Substitutions in a minibinder against a Lactobacillaceae nucleotide pyrophosphohydrolase

Target nucleotide pyrophosphohydrolase: MSTETEKVIADLIAFRDQRQWQDFHTLTNLSRALGLEASEVEKIFLWKENDQALTQQDKTELKFELADVLTYAYYMCEKLKVDPNEIVEAKLAQNKKRHWQFEQKRGTK

Starting binder, 67 residues: NDELSNLAQAIFVVINHRLRKLRRHGKISAETYDRLSDKSVDILKKTKDARIAVILLGEILSELRKI

Predicted starting complex, target first:
Amino acid sequence: MSTETEKVIADLIAFRDQRQWQDFHTLTNLSRALGLEASEVEKIFLWKENDQALTQQDKTELKFELADVLTYAYYMCEKLKVDPNEIVEAKLAQNKKRHWQFEQKRGTK
Amino acid sequence: NDELSNLAQAIFVVINHRLRKLRRHGKISAETYDRLSDKSVDILKKTKDARIAVILLGEILSELRKI
């Protein structure tokens, strides 16, 4: 895990601990919070025709909601004792392998 | 595993989410945020009957929907 990622997770844990919220940070509760923050991201676009319709205020709000999404994902990664970058790269490698297998089978049909 | 206790936890997560958004957008004061946050934590930690906890937390959430 990179030094920057370790510092971010340590800062998040310190904030949780300052609030004495350790017992509320179950994977179930964190997944609920993650889903709520993901819906806030989507709501920014609800009545936008395209990306050019986003105001500067919309982009600022998007940045904050993305930070909230990442925050809860990082709390979940910490509880699972996994590096968030490593799991993303591992899943990406798996997705690439499945895509190539599909294309090979389609070509030999 | 207590299904009503799990529901109380879920309602608490929704309350905290609403309070954070209302505060960030200036819809409630810091005093109101602290009061409702502390009340919700107190209900969750101190109410032994999960049915009563769900009812009390639900009343907070209903109040927040009016804002």
């Amino acid at each position: 895990m990179s030094t920057e990622t370790e510092k971010v997770i340590a800062d998040l844990i310190a904030f949780r601990d300052q609030r004495q919220w350790q017992d509320f940070h179950t994977l179930t509760n964190l997944s609920r919070a993650l889903g709520l923050e993901a819906s806030e991201v989507e709501k920014i676009f609800l009545w936008k025709e395209n990306d050019q319709a986003l105001t500067q205020q919309d982009k600022t709000e998007l940045k904050f909601e993305l930070a909230d999404v990442l925050t809860y994902a990082y709390y979940m990664c910490e509880k699972l004792k996994v590096d968030p970058n490593e799991i993303v790269e591992a899943k990406l490698a798996q997705n690439k392998k499945r895509h190539w297998q599909f294309e090979q089978k389609r070509g030999t049909k | 595993n207590d299904e009503l206790s799990n529901l109380a936890q879920a309602i608490f997560v929704v309350i905290n989410h609403r309070l954070r958004k209302l505060r960030r957008h200036g819809k409630i004061s810091a005093e109101t945020y602290d009061r409702l946050s502390d009340k919700s934590v107190d209900i969750l930690k101190k109410t032994k009957d999960a049915r009563i906890a769900v009812i009390l937390l639900g009343e907070i959430l209903s109040e927040l929907r009016k804002i």

The site is mostly helical. On the target, W21 and F24 offer an aromatic patch near R19 and Q20, while N29, R32, A33 and L36 form a mixed polar and greasy stretch. Target E37, E40, E61, E65 and D68 make an acidic region, bordered by F64 and Y72. The binder lays helix 1 across these areas, and helix 2 joins it at the aromatic patch. Every structure and outcome here is computed, and no affinity has been measured.

All substitutions are in the binder. Each candidate is built on the best design so far, initially the starting sequence, and compared with it.

1. Q9A/F12M. Binder Q9 hydrogen-bonds to target N29, and F12 rests against target W21 and F24. With this variant, binding is expected to decrease. The model cannot place the binder reliably, so there are no new contacts to inspect. Losing a hydrogen bond and an aromatic ring could each matter, and neither substitution is kept.

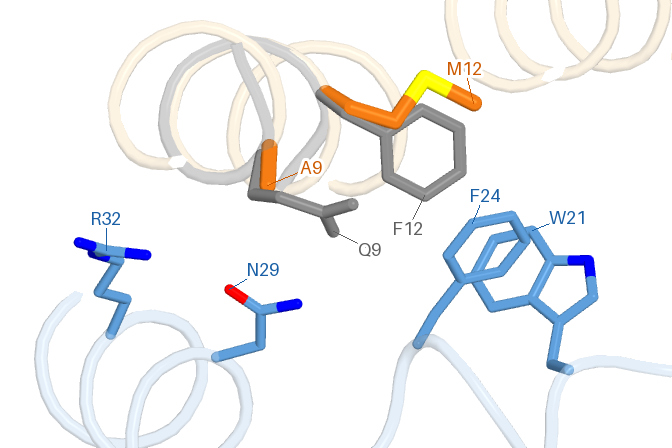
Q9A/F12M laid onto the earlier pose by target W21, F24, N29 and R32, with old side chains gray, new ones orange and target residues blue. Dashes in these pictures mark polar contacts in a single prediction; some don't hold up in repeat predictions, and the text doesn't count them.

2. V14L/R20S. Binder V14 grazes target L36, while R20 forms salt bridges with target E37 and D68 and a hydrogen bond to Y72. The pair is predicted to be binding-neutral and is not kept. L14 sits more firmly against L36, S20 makes no lasting contact, and binder Y33 gains a hydrogen bond to target R19. These gains may offset the lost charge pairing.

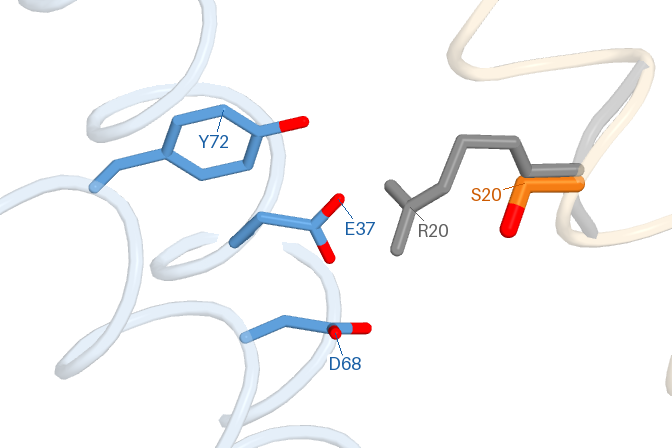
R20S beside target E37, D68 and Y72.

3. Q9I/R20Y. These replace the binder's polar links to target N29 and to E37, D68 and Y72. Predicted binding goes down, so the starting design stays. No dependable complex emerges. Isoleucine cannot make glutamine's side-chain hydrogen bond, and tyrosine brings bulk without charge to an acidic site; either could be responsible.

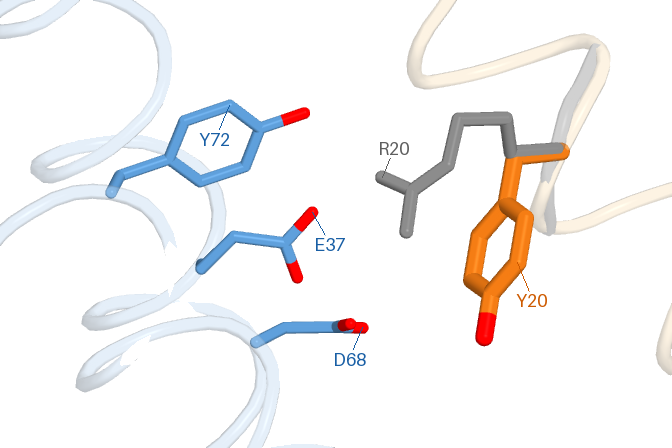
R20Y laid onto the earlier pose, with target E37, D68 and Y72.

4. V41D/L44A. On binder helix 2, V41 touches target W21 and L44 touches target F24. Binding is expected to weaken, and the pair is dropped. The pose is uncertain, but a carboxylate beside an aromatic ring and a shortened leucine would plausibly leave this patch poorly covered.

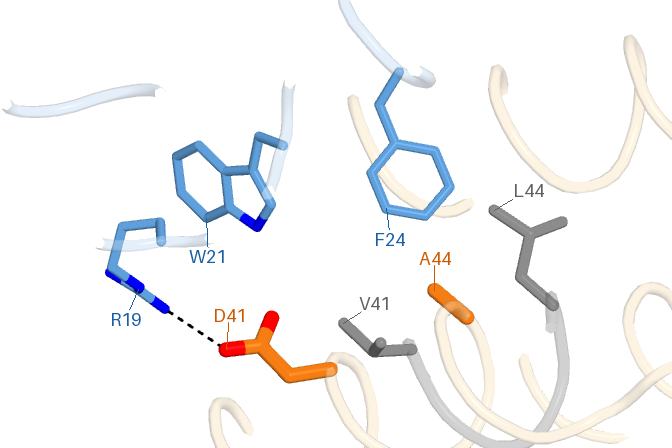
V41D/L44A near target R19, W21 and F24.

5. Q9L/R20E. Again, binder Q9 contacts target N29, and R20 contacts target E37, D68 and Y72. This is a predicted loss for binding and is discarded. The model finds no convincing arrangement. Repulsion between E20 and the target's acids is a reasonable suspect, though Q9L also gives up a hydrogen bond.

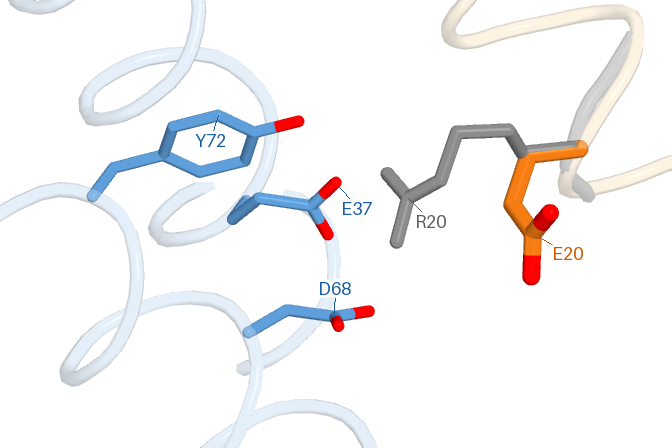
R20E laid onto the earlier pose, facing target E37, D68 and Y72.

6. A10V/V13I/K45E. Binder A10 lies against target R32, V13 against N29, R32 and A33, and K45 against F24. The computed direction for binding is downward, and the starting design remains. With the placement unresolved, the cause is unclear. Crowding at position 13 and the charge reversal at 45 are both possibilities.

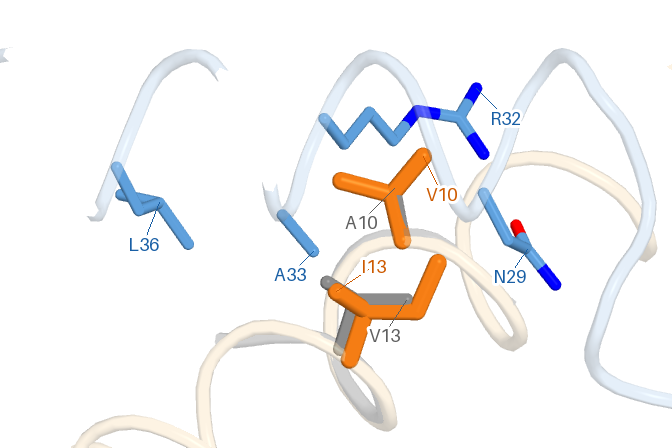
A10V and V13I laid onto the earlier pose, with target N29, R32, A33 and L36.

7. F12W/N16I. Binder F12 contacts target W21 and F24, and N16 contacts W21. Binding is expected to increase greatly, making this the best design so far. W12 and I16 keep the same partners, probably burying the rings better with a broader aromatic face and a nonpolar neighbor. Elsewhere, binder Q9 now leans on target F24, R20 leans on Y72, and D34 forms a salt bridge with R19. The two substitutions share the credit.

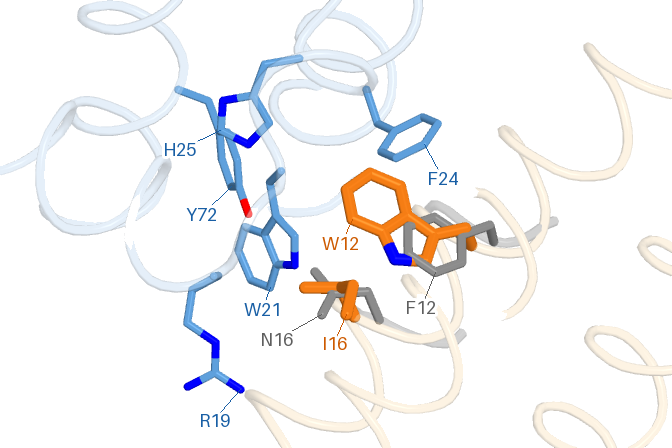
F12W/N16I among target R19, W21, F24, H25 and Y72.

8. W12V/R24M/V41A. Binder W12 and V41 both cover target W21 and F24. Binder R24 pairs with target E61, E65 and D68 and lies along F64. The trio is a large predicted loss and is not adopted. No trustworthy pose results, perhaps because hydrophobic cover and charge pairing are stripped away together.

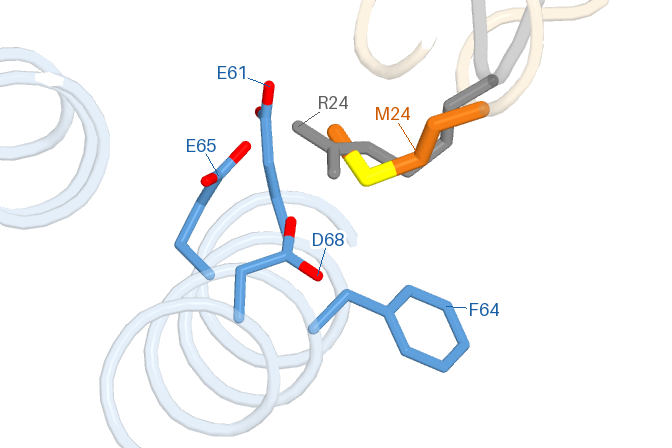
R24M near target E61, F64, E65 and D68.

9. I16M/Y33R/K45H. Binder I16 contacts target W21, Y33 brushes R19 and W21, and K45 hydrogen-bonds to Q20 while resting on F24. Predicted binding falls sharply, so candidate 7 stays. The binder's position becomes uncertain. R33 might repel target R19, and histidine may lack the reach to do both of lysine's jobs.

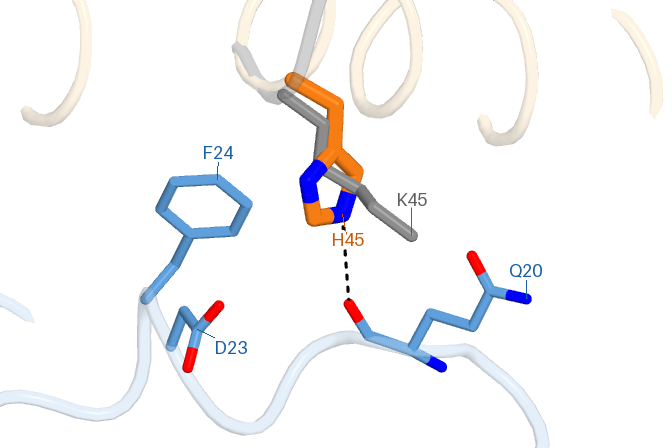
K45H beside target Q20, D23 and F24.

10. R20H/L44Q. Binder R20 now pairs with target E37 and both touches and hydrogen-bonds to Y72, while L44 contacts target F24. Binding is expected to decrease greatly, and neither is kept. The complex is not reliably modelled. Since serine was tolerated at 20 in candidate 2, lost charge may not be the whole story, and a polar glutamine against F24 could contribute.

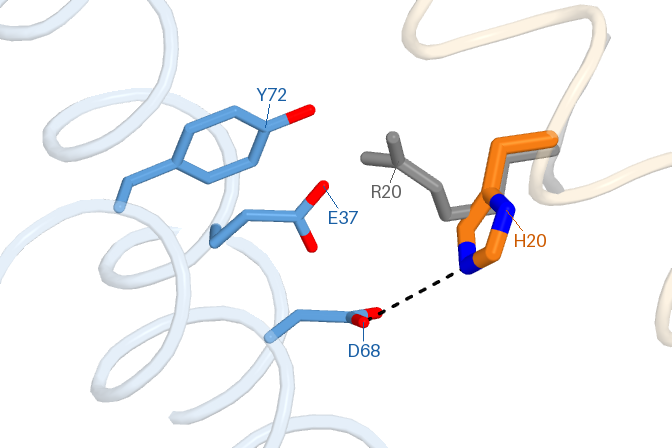
R20H with target E37, D68 and Y72.

11. A10F/I16S. Binder A10 touches target R32, and I16 touches target W21. The pair is a predicted loss, leaving candidate 7 in place. F10 still lies against R32, and binder N6 gains a hydrogen bond to that arginine, but S16 loses steady contact with the target. Uncovering W21 seems the likelier cost.

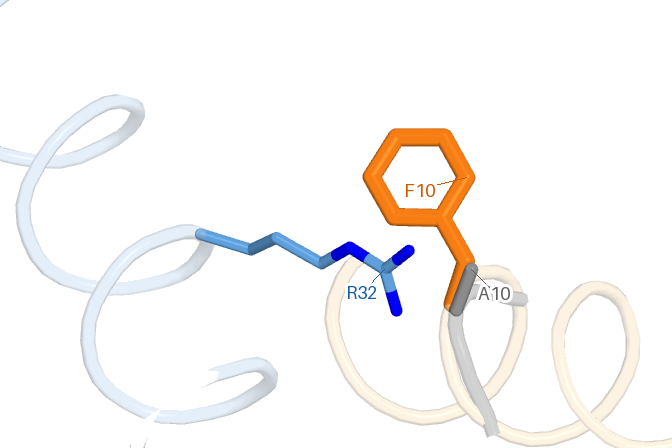
A10F next to target R32.

12. Q9E/A10E/R20K. Binder Q9 contacts target F24 and N29, A10 contacts R32, and R20 contacts E37 and Y72. Computed binding moves strongly upward, and this becomes the best design so far. E9 preserves both contacts, and E10 adds a salt bridge to R32. K20 pairs with both E37 and D68 while keeping the Y72 hydrogen bond. Better charge matching probably explains the gain, though no single substitution is isolated.

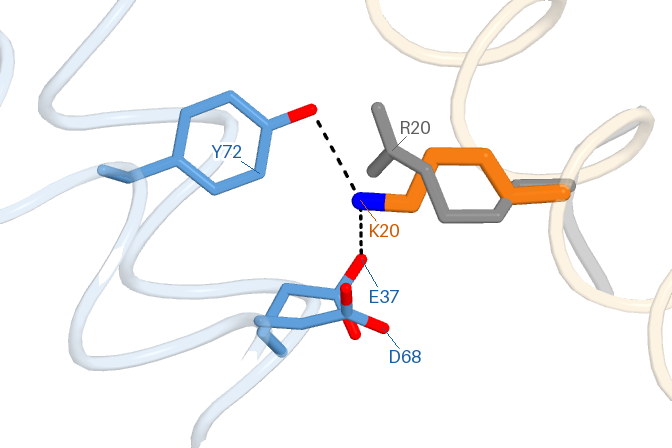
R20K with target E37, D68 and Y72.

13. S37Y/K45M. Both sit on binder helix 2, where S37 hydrogen-bonds to target R19, and K45 hydrogen-bonds to Q20 and touches F24. Binding is expected to weaken greatly, so candidate 12 stays. The model offers no firm placement. Tyrosine may be too large for this spot, and methionine cannot replace lysine's hydrogen bond.

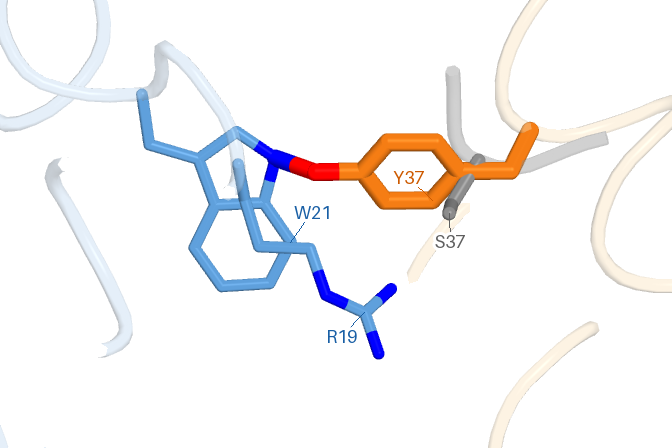
S37Y near target R19 and W21.

14. D2H/N6S. Neither of these binder residues, early in helix 1, has a steady target contact. The pair is predicted to be binding-neutral and is not carried forward. H2 and S6 make no lasting contacts either, which fits the outcome.

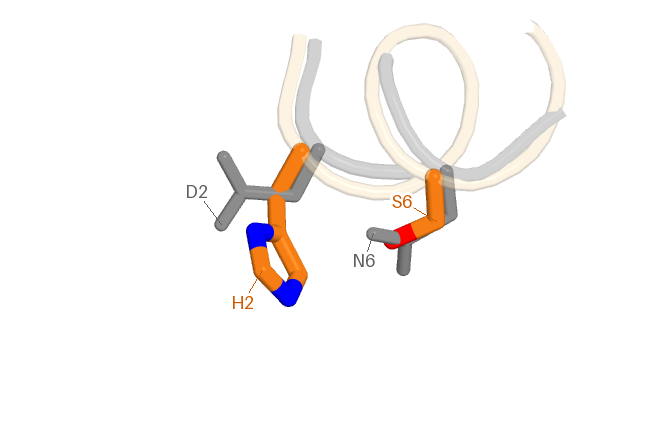
D2H/N6S, with no target residue close enough to be drawn.

15. L4D/S37A. Binder L4 has no regular target partner, and S37 hydrogen-bonds to target R19. Predicted binding goes up, giving a new best design so far. D4 stays out of the interface, and A37 only skims R19 and W21, so the contacts do not explain the gain. Alanine's helix preference, or an acid near the helix N-terminus, might stabilize the binder.

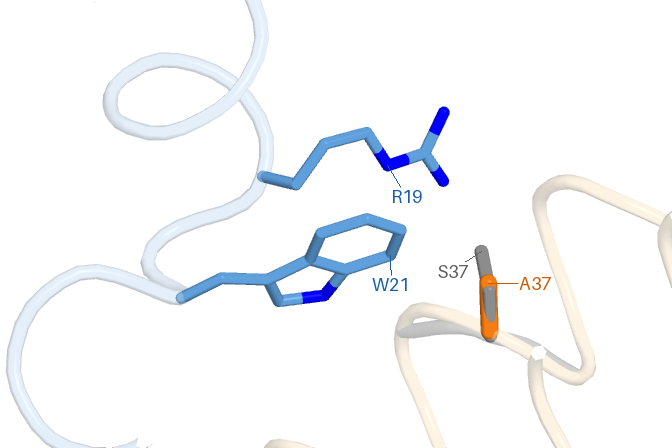
S37A near target R19 and W21.

16. E9T/D38W. Binder E9 touches target F24 and hydrogen-bonds to N29, while D38 forms a salt bridge with target R19. Binding is expected to decrease greatly, and both are dropped. T9 only just reaches N29. W38 lies against R19 and Q20, but binder D34 loses its salt bridge and backbone hydrogen bond to R19. The added bulk apparently cannot repay the lost contacts.

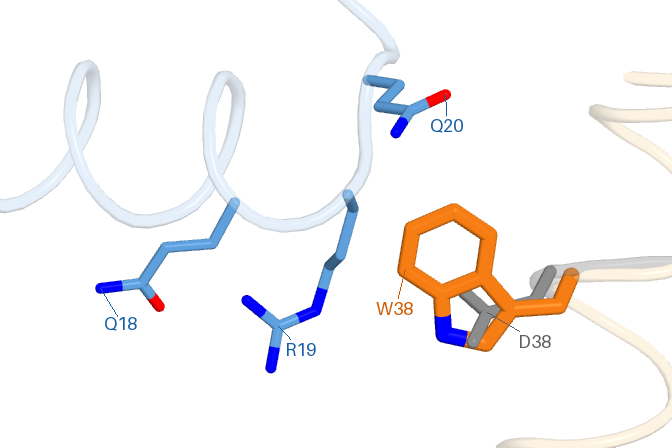
D38W by target Q18, R19 and Q20.

17. K20E/R24E/Y33H. Binder K20 pairs with target E37 and D68 and hydrogen-bonds to Y72. R24 pairs with target E61 and E65 and touches F64, while Y33 lightly contacts R19 and W21. This is a large predicted loss and is not kept. No credible pose is found, most likely because two new carboxylates face the target's acidic region.

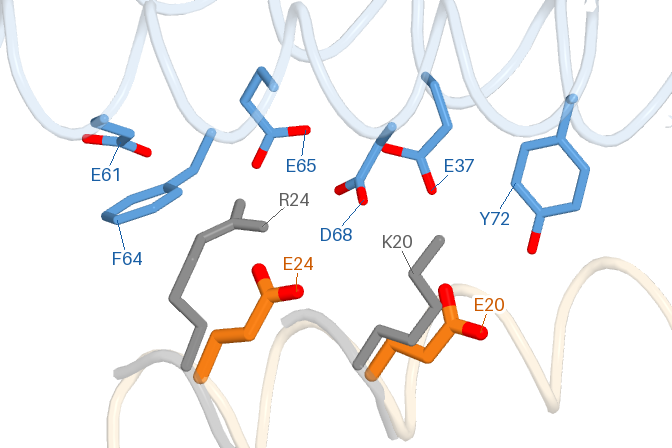
K20E and R24E facing target E37, E61, F64, E65, D68 and Y72.

The best design overall is candidate 15, carrying L4D/Q9E/A10E/F12W/N16I/R20K/S37A. Its interface is modelled with confidence, and its predicted binding is far better than that of the starting design.

Final binder: NDEDSNLAEEIWVVIIHRLKKLRRHGKISAETYDRLADKSVDILKKTKDARIAVILLGEILSELRKI

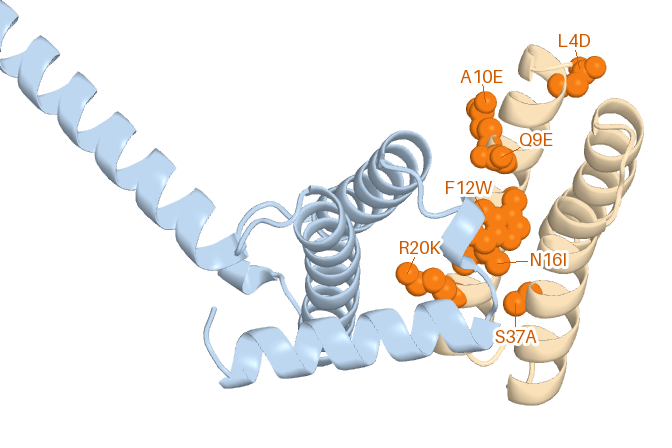
The final complex, with the target pale blue, the binder pale orange and side chains that differ from the start as orange spheres.

So what does this target want? Since substitutions always came in groups, the preferences at single positions are inferences. The predictions favor generous hydrophobic cover over target W21 and F24, supplied by binder W12, I16, V41 and L44. Binder K45 adds a long side chain that touches F24 and hydrogen-bonds to Q20.

They also favor matched charges. Binder K20, K21 and R24 face the target's acidic region, supported by hydrogen bonds from H17 and H25, although K21 and the histidines were never varied. Binder E10 meets target R32, and D34 and D38 meet target R19. Position 9 seems to suit glutamine or glutamate, which can reach both F24 and N29, while 13 and 37 do well with compact side chains such as valine and alanine, respectively.

The predictions disfavor candidates that put acids at binder 20 or 24, shrink or add polarity to the cover over the aromatic patch, or place bulky rings at 37 or 38 beside target R19.